Scientist: What surface does this binder cover on the Rho guanine nucleotide exchange factor from Thalictrum thalictroides?

Colleague: A sheet of strands and its flanking loops, with two binder helices lying across them. All structures and outcomes here are computed, not measured.

Scientist: The target sequence is MASFNVSIQESSDPAGKKPQKDSSKNAPLDGNVVFLVFCREDPVSEEELRDYLSSTYGDVVEEIVMEEIDILRQEQPLYARVTFRSQATVDAIMDGNERIQFVINGKHVWARIYIPRE

The starting binder, 85 residues long, is GEEEEEEFDFDNLEEFERVMMRFFANNMEILMKFIERRKENGEGDGEKDEDLEFFLDFLADIMADFFKENGMDEMWEEFKRFLNR

Folding the sequences together gives this model.
């Protein structure tokens, strides 16, 4: 009985199986986006994020968008958004917490589900 | 009003500064960049940068938790209101 991670894309099963209560009309399509904040002077690169997430959770990342920075000032990104392929992945990563912390190559990164303001 | 919340008196400010200095000692780079980016956001170029605003809110929550753990959450909230004036 191998690791099943349920082996399916689990993602949402055709979706509909859920009780959408308030799917009313404005389902928050960004429930699969997590916002990361880098807490150290040495930021985490996009490649480091992708490697960490894939080795820890599998092929779960759809897109990573790093903060735009001013290279003339040699700024480094302070935050990033990661879009995951499904909310199930985000739910597993957050494990019921409002905020979690990753440690990636010795660097602390805070993470929270991204909720854009209206 | 008698229920004024005891304006900032010197003792409260000193304790607030001690807590701030401990947070700063652990997070100096991010705190400095937070302050810089807040000034840029306040220049009001009109385009809302939702990621920056969410970032600033996120950092504020982290700081609020740190102050709460040190018994200074009321001072932190008052400080936030002061900054937003």
């Amino acid at each position: 009985m191998a690791s099943f991670n349920v082996s399916i894309q689990e993602s949402s099963d055709p979706a509909g199986k859920k009780p959408q209560k308030d799917s009313s009309k404005n389902a928050p399509l960004d429930g699969n986006v997590v916002f990361l904040v880098f807490c150290r002077e040495d930021p985490v690169s996009e490649e480091e994020l992708r490697d960490y997430l894939s080795s820890t959770y599998g092929d779960v990342v759809e897109e990573i968008v790093m903060e735009e920075i001013d290279i003339l000032r040699q700024e480094q990104p302070l935050y990033a958004r990661v879009t995951f392929r499904s909310q199930a992945t985000v739910d597993a990563i957050m494990d019921g917490n409002e905020r979690i912390q990753f440690v990636i190559n010795g660097k602390h990164v805070w993470a929270r589900i991204y909720i854009p303001r209206e | 009003g008698e229920e004024e919340e005891e304006e900032f008196d010197f003792d409260n400010l000193e304790e607030f500064e001690r807590v701030m200095m401990r947070f700063f000692a652990n997070n100096m780079e991010i705190l400095m960049k937070f302050i810089e980016r807040r000034k840029e956001n306040g220049e009001g170029d009109g385009e809302k940068d939702e990621d920056l605003e969410f970032f600033l809110d996120f950092l504020a929550d982290i700081m609020a938790d740190f102050f709460k753990e040190n018994g200074m959450d009321e001072m932190w909230e008052e400080f936030k209101r002061f900054l937003n004036r």

Is binder Glu50 to Lys predicted to be enhancing, neutral or detrimental?

Colleague: Enhancing, so it is carried forward. On the second helix, Glu50 only grazes target Tyr114, Pro116 and Arg117. Lysine packs against Arg117, and binder Lys48 gains a salt bridge to target Glu67. Since lysine and arginine are both positive, the benefit may come from packing or that neighbouring bridge.

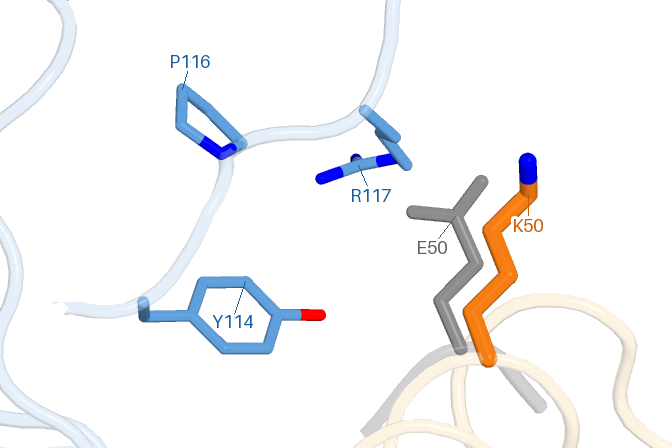
Glu50 to Lys beside target Tyr114, Pro116 and Arg117, with the old side chain gray, the new orange and target residues blue. Dashes in these pictures mark polar contacts in a single prediction; the discussion ignores those that don't recur across predictions.

Scientist: Take Ile30 to Pro, Phe34 to Leu, Leu52 to Glu and Glu69 to Ser together. Tighter or looser than the best design so far?

Colleague: Predicted tighter, and all four stay. Positions 30 and 34 lose faint contacts, 52 still brushes target Tyr79, and 69 stays clear. The binder shifts, bringing its Asn27 against target Leu78, but the contacts don't explain the gain.

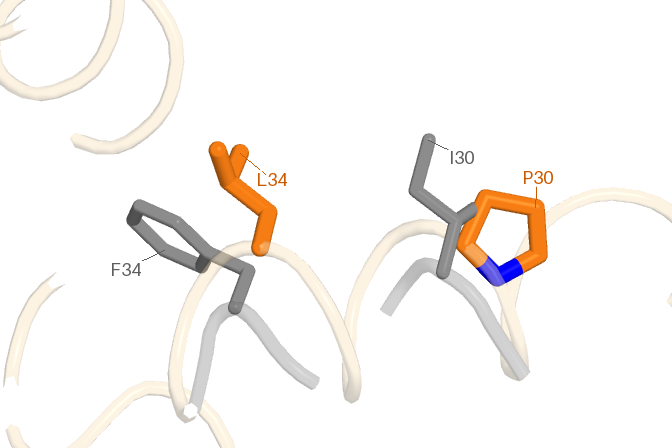
Ile30 to Pro and Phe34 to Leu, with the old binder laid onto the new pose and no target residue close enough to draw.

Scientist: Would a variant with Asn27 to Lys, Asp57 to Pro, Asp61 to Tyr and Ile62 to Glu bind better or worse?

Colleague: Far worse in the prediction, with no reliable placement on the target. Previously Asn27 lies against target Arg40 and Leu78, Asp61 pairs with Arg112, and Ile62 rests on Arg99 and Trp110. Losing that bridge, putting charge against tryptophan or disrupting the second helix with proline could each contribute.

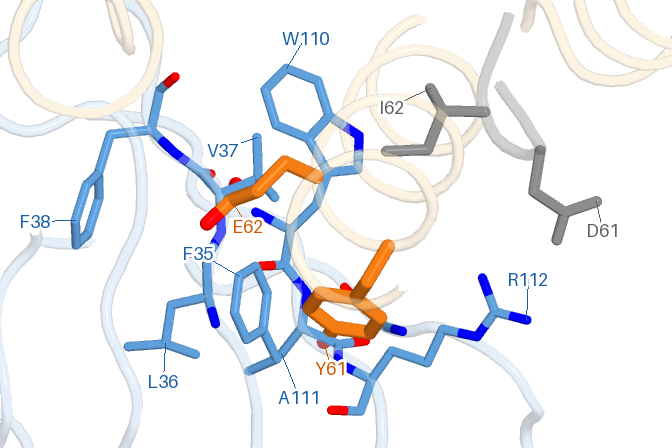
Asp61 to Tyr and Ile62 to Glu, laid onto the earlier pose near target Val37, Trp110 and Arg112.

Scientist: Would skipping Asp9 to Val, Arg22 to Lys, Phe23 to Ile and Asp61 to Gln mean missing a better binder?

Colleague: No, predicted binding declines. The pose shifts, position 22 switches its salt bridge from target Glu41 to Asp42, and Ile23 settles on Cys39 and Trp110. Position 9 stays uninvolved. Gln61 offers target Arg112 only a hydrogen bond in place of a charge pair, one plausible cost.

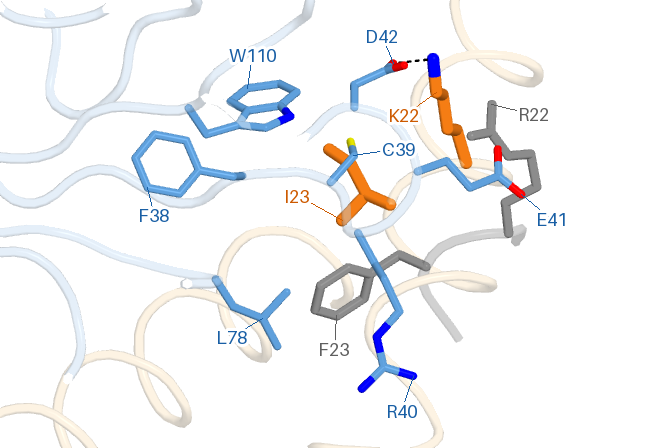
Arg22 to Lys and Phe23 to Ile near target Cys39, Glu41, Asp42 and Trp110.

Scientist: Should Arg22 to Lys with Glu47 to Val be avoided?

Colleague: As a pair, yes; modelled binding drops. Lys22 again trades target Glu41 for Asp42, while valine cannot keep Glu47's salt bridge to target Arg81. That lost pairing may matter, though neither edit is isolated.

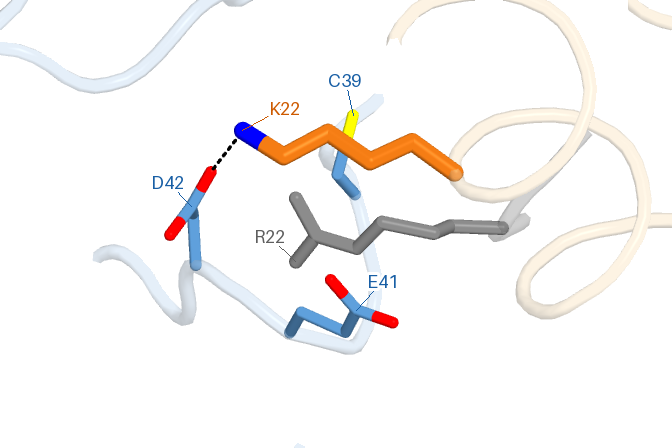
Arg22 to Lys beside target Cys39, Glu41 and Asp42.

Scientist: Does Phe16 to Gln with Glu52 to Leu improve, impair or maintain binding?

Colleague: It is expected to impair it. On the first helix, Phe16 lies against target Trp110, and glutamine gives up that contact. Position 52 skims target Tyr79 either way. The bridge from binder Glu47 to target Arg81 also disappears, so the cost may be spread out.

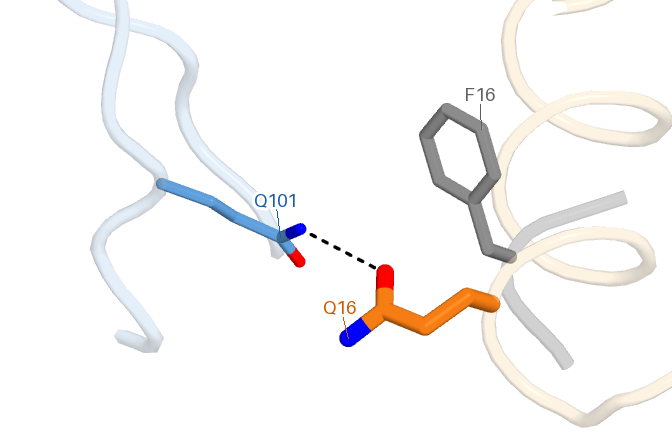
Phe16 to Gln near target Gln101, with the old binder laid onto the new pose.

Scientist: How would you classify Val19 to Ile with Asn26 to Ala?

Colleague: As enhancing in the prediction, so both are kept. Val19 has no lasting contact, whereas the larger isoleucine reaches target His108. Alanine preserves the packing on target Glu41 and generally favors a helix. Binder Asn27 also leaves target Leu78 and hydrogen bonds to the Phe38 backbone.

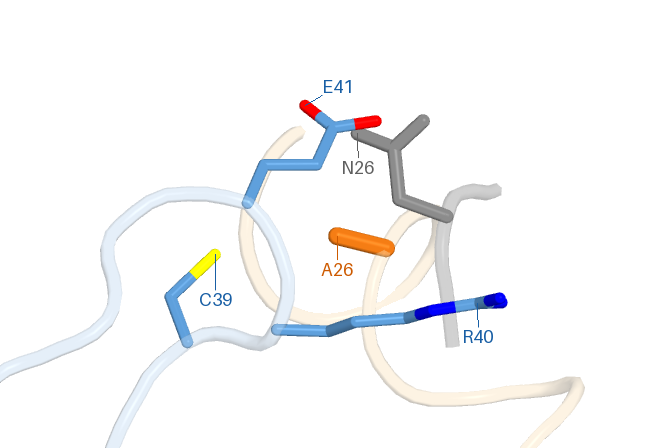
Asn26 to Ala near target Cys39, Arg40 and Glu41, with the old binder laid onto the new pose.

Scientist: Is the variant with Phe23 to Trp, Glu47 to Gln and Phe58 to Asp tighter or looser?

Colleague: Much looser, as modelled. Phe58 fills a patch formed by target Val37, Arg99, Trp110, Ala111 and Arg112. Aspartate pairs with both arginines but abandons the packing, probably a poor exchange. Meanwhile Trp23 loses target Val37 and Trp110, and Gln47 swaps the Arg81 bridge for a hydrogen bond to Tyr114.

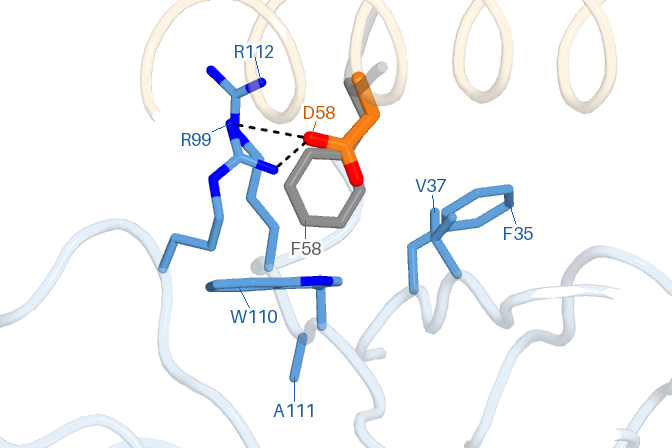
Phe58 to Asp among target Val37, Arg99, Trp110 and Arg112.

Scientist: Suppose I order Phe16 to Glu, Arg22 to Lys and Phe23 to Leu. Better or worse?

Colleague: Better, by prediction, and this becomes the best design so far. Glu16 still lies on target Trp110, so that contact needs no ring. Lys22 loses target Glu41 but keeps Asp42 and packs on Cys39, while Leu23 holds Cys39 and Trp110. Lys22 also appears in two losing variants, so its value may depend on its neighbours.

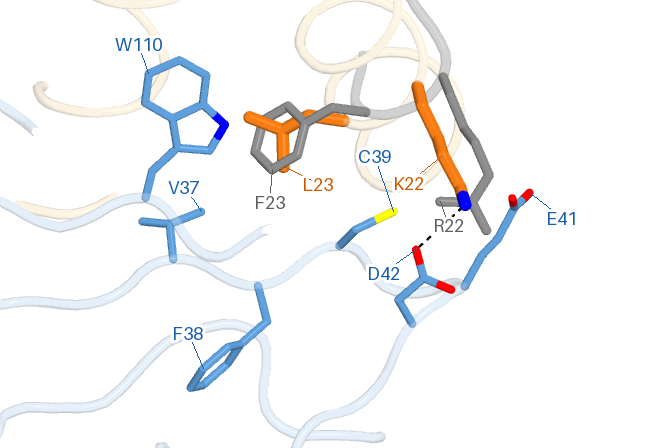
Phe23 to Leu and Arg22 to Lys near target Cys39, Glu41, Asp42 and Trp110.

Scientist: If I leave out Glu16 to Leu, Leu23 to Trp and Ala26 to Thr, do I miss an improvement?

Colleague: No, computed binding falls sharply. Positions 16 and 23 both let go of target Trp110, with Trp23 lying along Val37, Phe38 and Cys39 instead. Thr26 still touches target Glu41. Both variants with Trp23 lose its reach to Trp110, suggesting the large ring fits poorly.

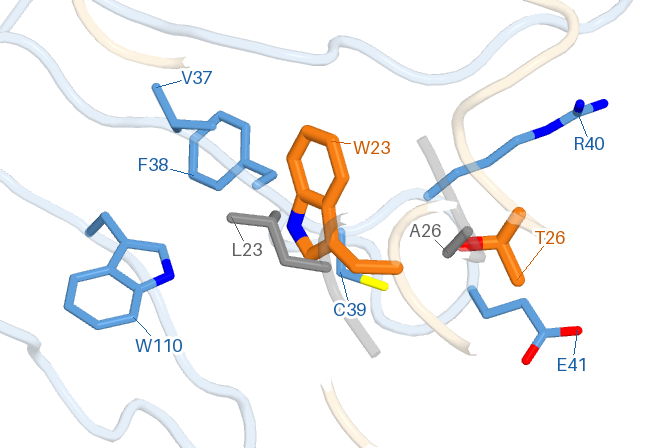
Leu23 to Trp and Ala26 to Thr near target Val37, Cys39, Glu41 and Trp110.

Scientist: Is Asp45 to Glu, Lys48 to Tyr, Asp51 to Asn and Asp61 to Lys a combination to avoid?

Colleague: Yes, predicted binding drops heavily, and no dependable pose emerges. Positions 45 and 48 have little contact beforehand, but Asp51 pairs with target Arg81 and hydrogen bonds to Tyr114, and Asp61 pairs with Arg112. Neutralizing one acid and reversing the other's charge probably undermines both pairings.

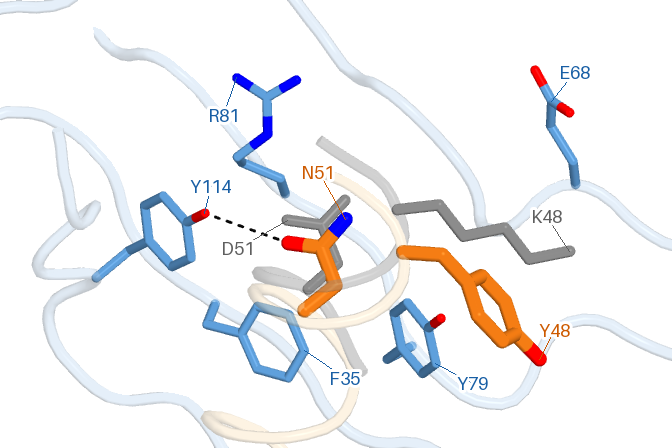
Asp51 to Asn and Lys48 to Tyr near target Glu68, Tyr79, Arg81 and Tyr114.

Scientist: What is your estimate for Glu14 to Ser, Glu15 to Asp and Ile62 to Met?

Colleague: They likely improve binding, by prediction, and are carried forward. Positions 14 and 15 stay off the target. Met62 covers target Arg99 and Trp110 as isoleucine does, perhaps adapting more easily, and binder Asp57 gains a bridge to target Arg117. No single edit can take the credit.

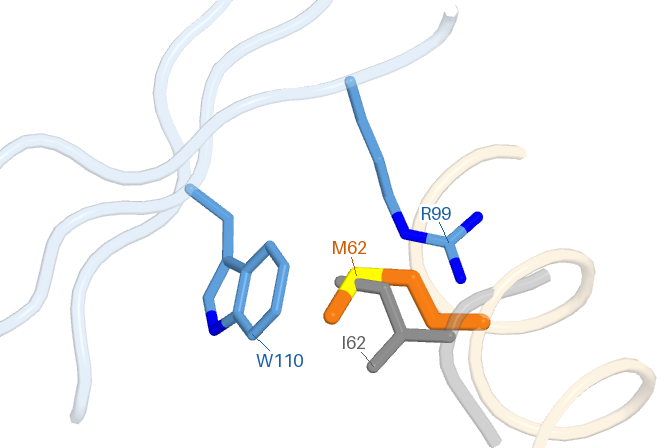
Ile62 to Met against target Arg99 and Trp110.

Scientist: Is Met20 to Trp with Pro30 to Tyr enhancing, neutral or detrimental?

Colleague: Strongly detrimental in the model. Trp20 contacts target Arg99 instead of Trp110. Pro30 by now rests on target Arg40 and Leu78; tyrosine keeps Leu78 and hydrogen bonds to Glu67, but loses Arg40. Binder Glu16, Lys22 and Leu23 also shed contacts, as though the extra bulk unseats the first helix.

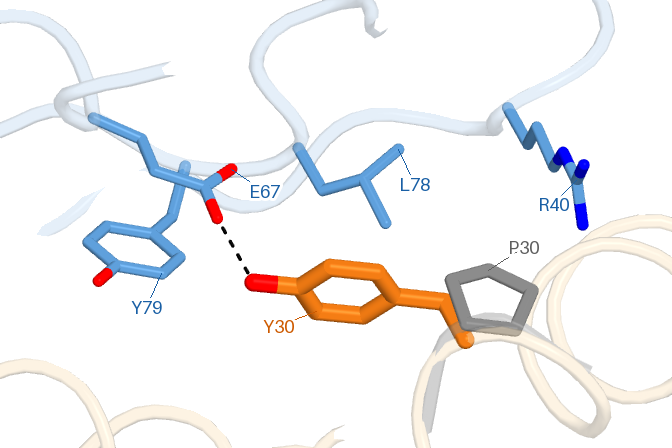
Pro30 to Tyr near target Arg40, Glu67 and Leu78.

Scientist: Does Phe54 to Val alone make it tighter or looser?

Colleague: Neither; predicted affinity is about the same, so Phe54 stays. Valine keeps target Phe35 and Tyr114, loses Arg112 and Ile115, and picks up Pro116. A smaller hydrophobic group apparently suffices here.

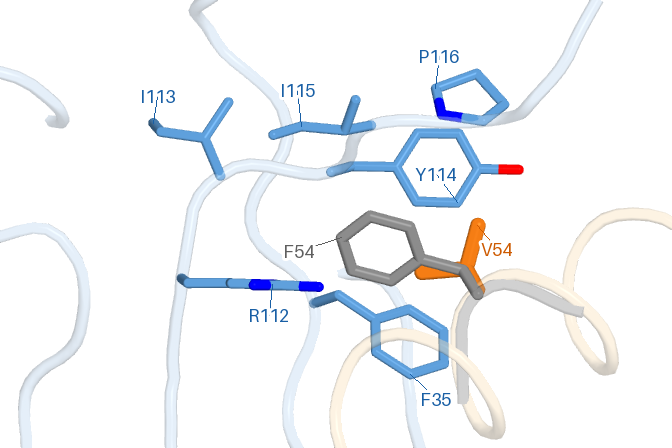
Phe54 to Val among target Phe35, Arg112, Tyr114, Ile115 and Pro116.

Scientist: And if I order Asp65 to Glu, is that better or worse?

Colleague: About the same in the prediction, so Asp65 remains. Either acid bridges to target Arg99, whose flexible side chain presumably accommodates both lengths. Binder Glu16 also gains a bridge to that arginine, without evident benefit.

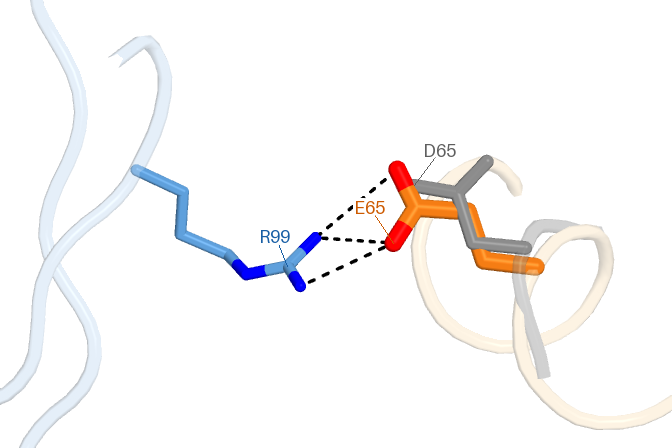
Asp65 to Glu beside target Arg99.

Scientist: Would passing over Lys22 to Arg, Ala26 to His, Pro30 to Met and Asp61 to Tyr cost me a better binder?

Colleague: No, expected binding is far weaker. Arg22 adds a bridge to target Glu41, but His26 loses alanine's backbone hydrogen bond to target Arg40, and Met30 keeps only Leu78. Tyr61 hydrogen bonds to target Glu98 while giving up the Arg112 bridge. Crowding at that loop and the lost charge pair are both plausible causes.

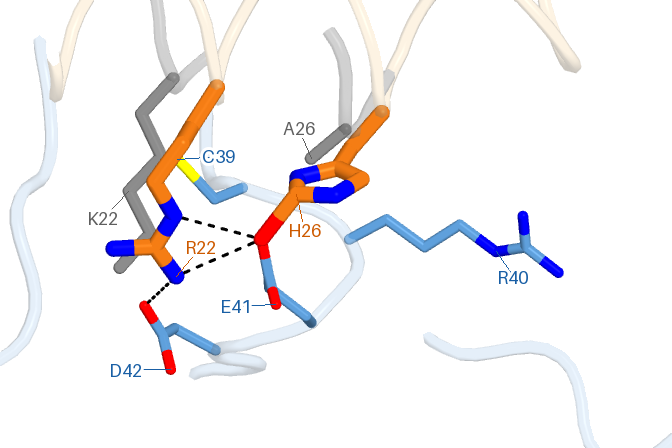
Lys22 to Arg and Ala26 to His near target Cys39, Arg40, Glu41 and Asp42.

Scientist: Which design comes out best overall?

Colleague: The one that adds Ser14, Asp15 and Met62 to the earlier retained edits. It is predicted to bind far better than the start, with a confidently modelled interface.

Its sequence is GEEEEEEFDFDNLSDEERIMMKLFAANMEPLMKLIERRKENGEGDGEKDKDEEFFLDFLADMMADFFKSNGMDEMWEEFKRFLNR

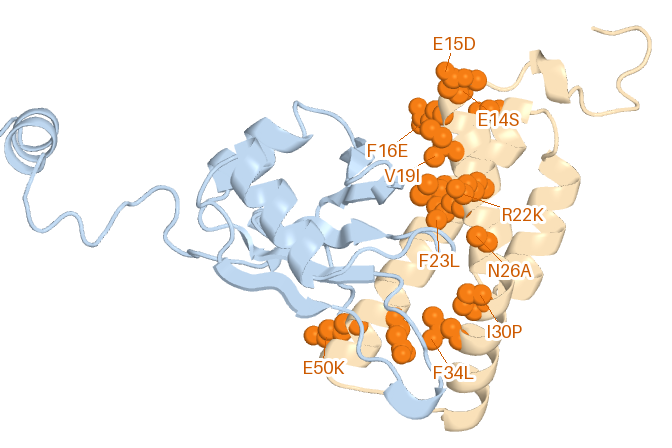
The final complex, with the target pale blue, the binder pale orange and side chains that differ from the start as orange spheres.

Scientist: So what does this target want from a binder?

Colleague: The predictions favor a hydrophobic centre bordered by acids. Binder Phe55 and Phe58 cover the strands around target Val37, position 54 tolerates phenylalanine or valine, and Ile19, Met20 and Met62 gather around target Trp110. Binder Glu47 and Asp51 meet target Arg81, Asp61 meets Arg112, Glu53 and Asp57 meet Arg117, and either acid at 65 meets Arg99. Lysine is favored at binder position 50, while Lys22, Leu23, Ala26 and Pro30 suit the target loop around Cys39.

They disfavor variants that remove the acids at binder positions 47, 51 or 61, put charge at 58 or 62, or add bulk at 20, 23, 26 or 30. Those warnings all come from combined edits, so each position's share remains uncertain.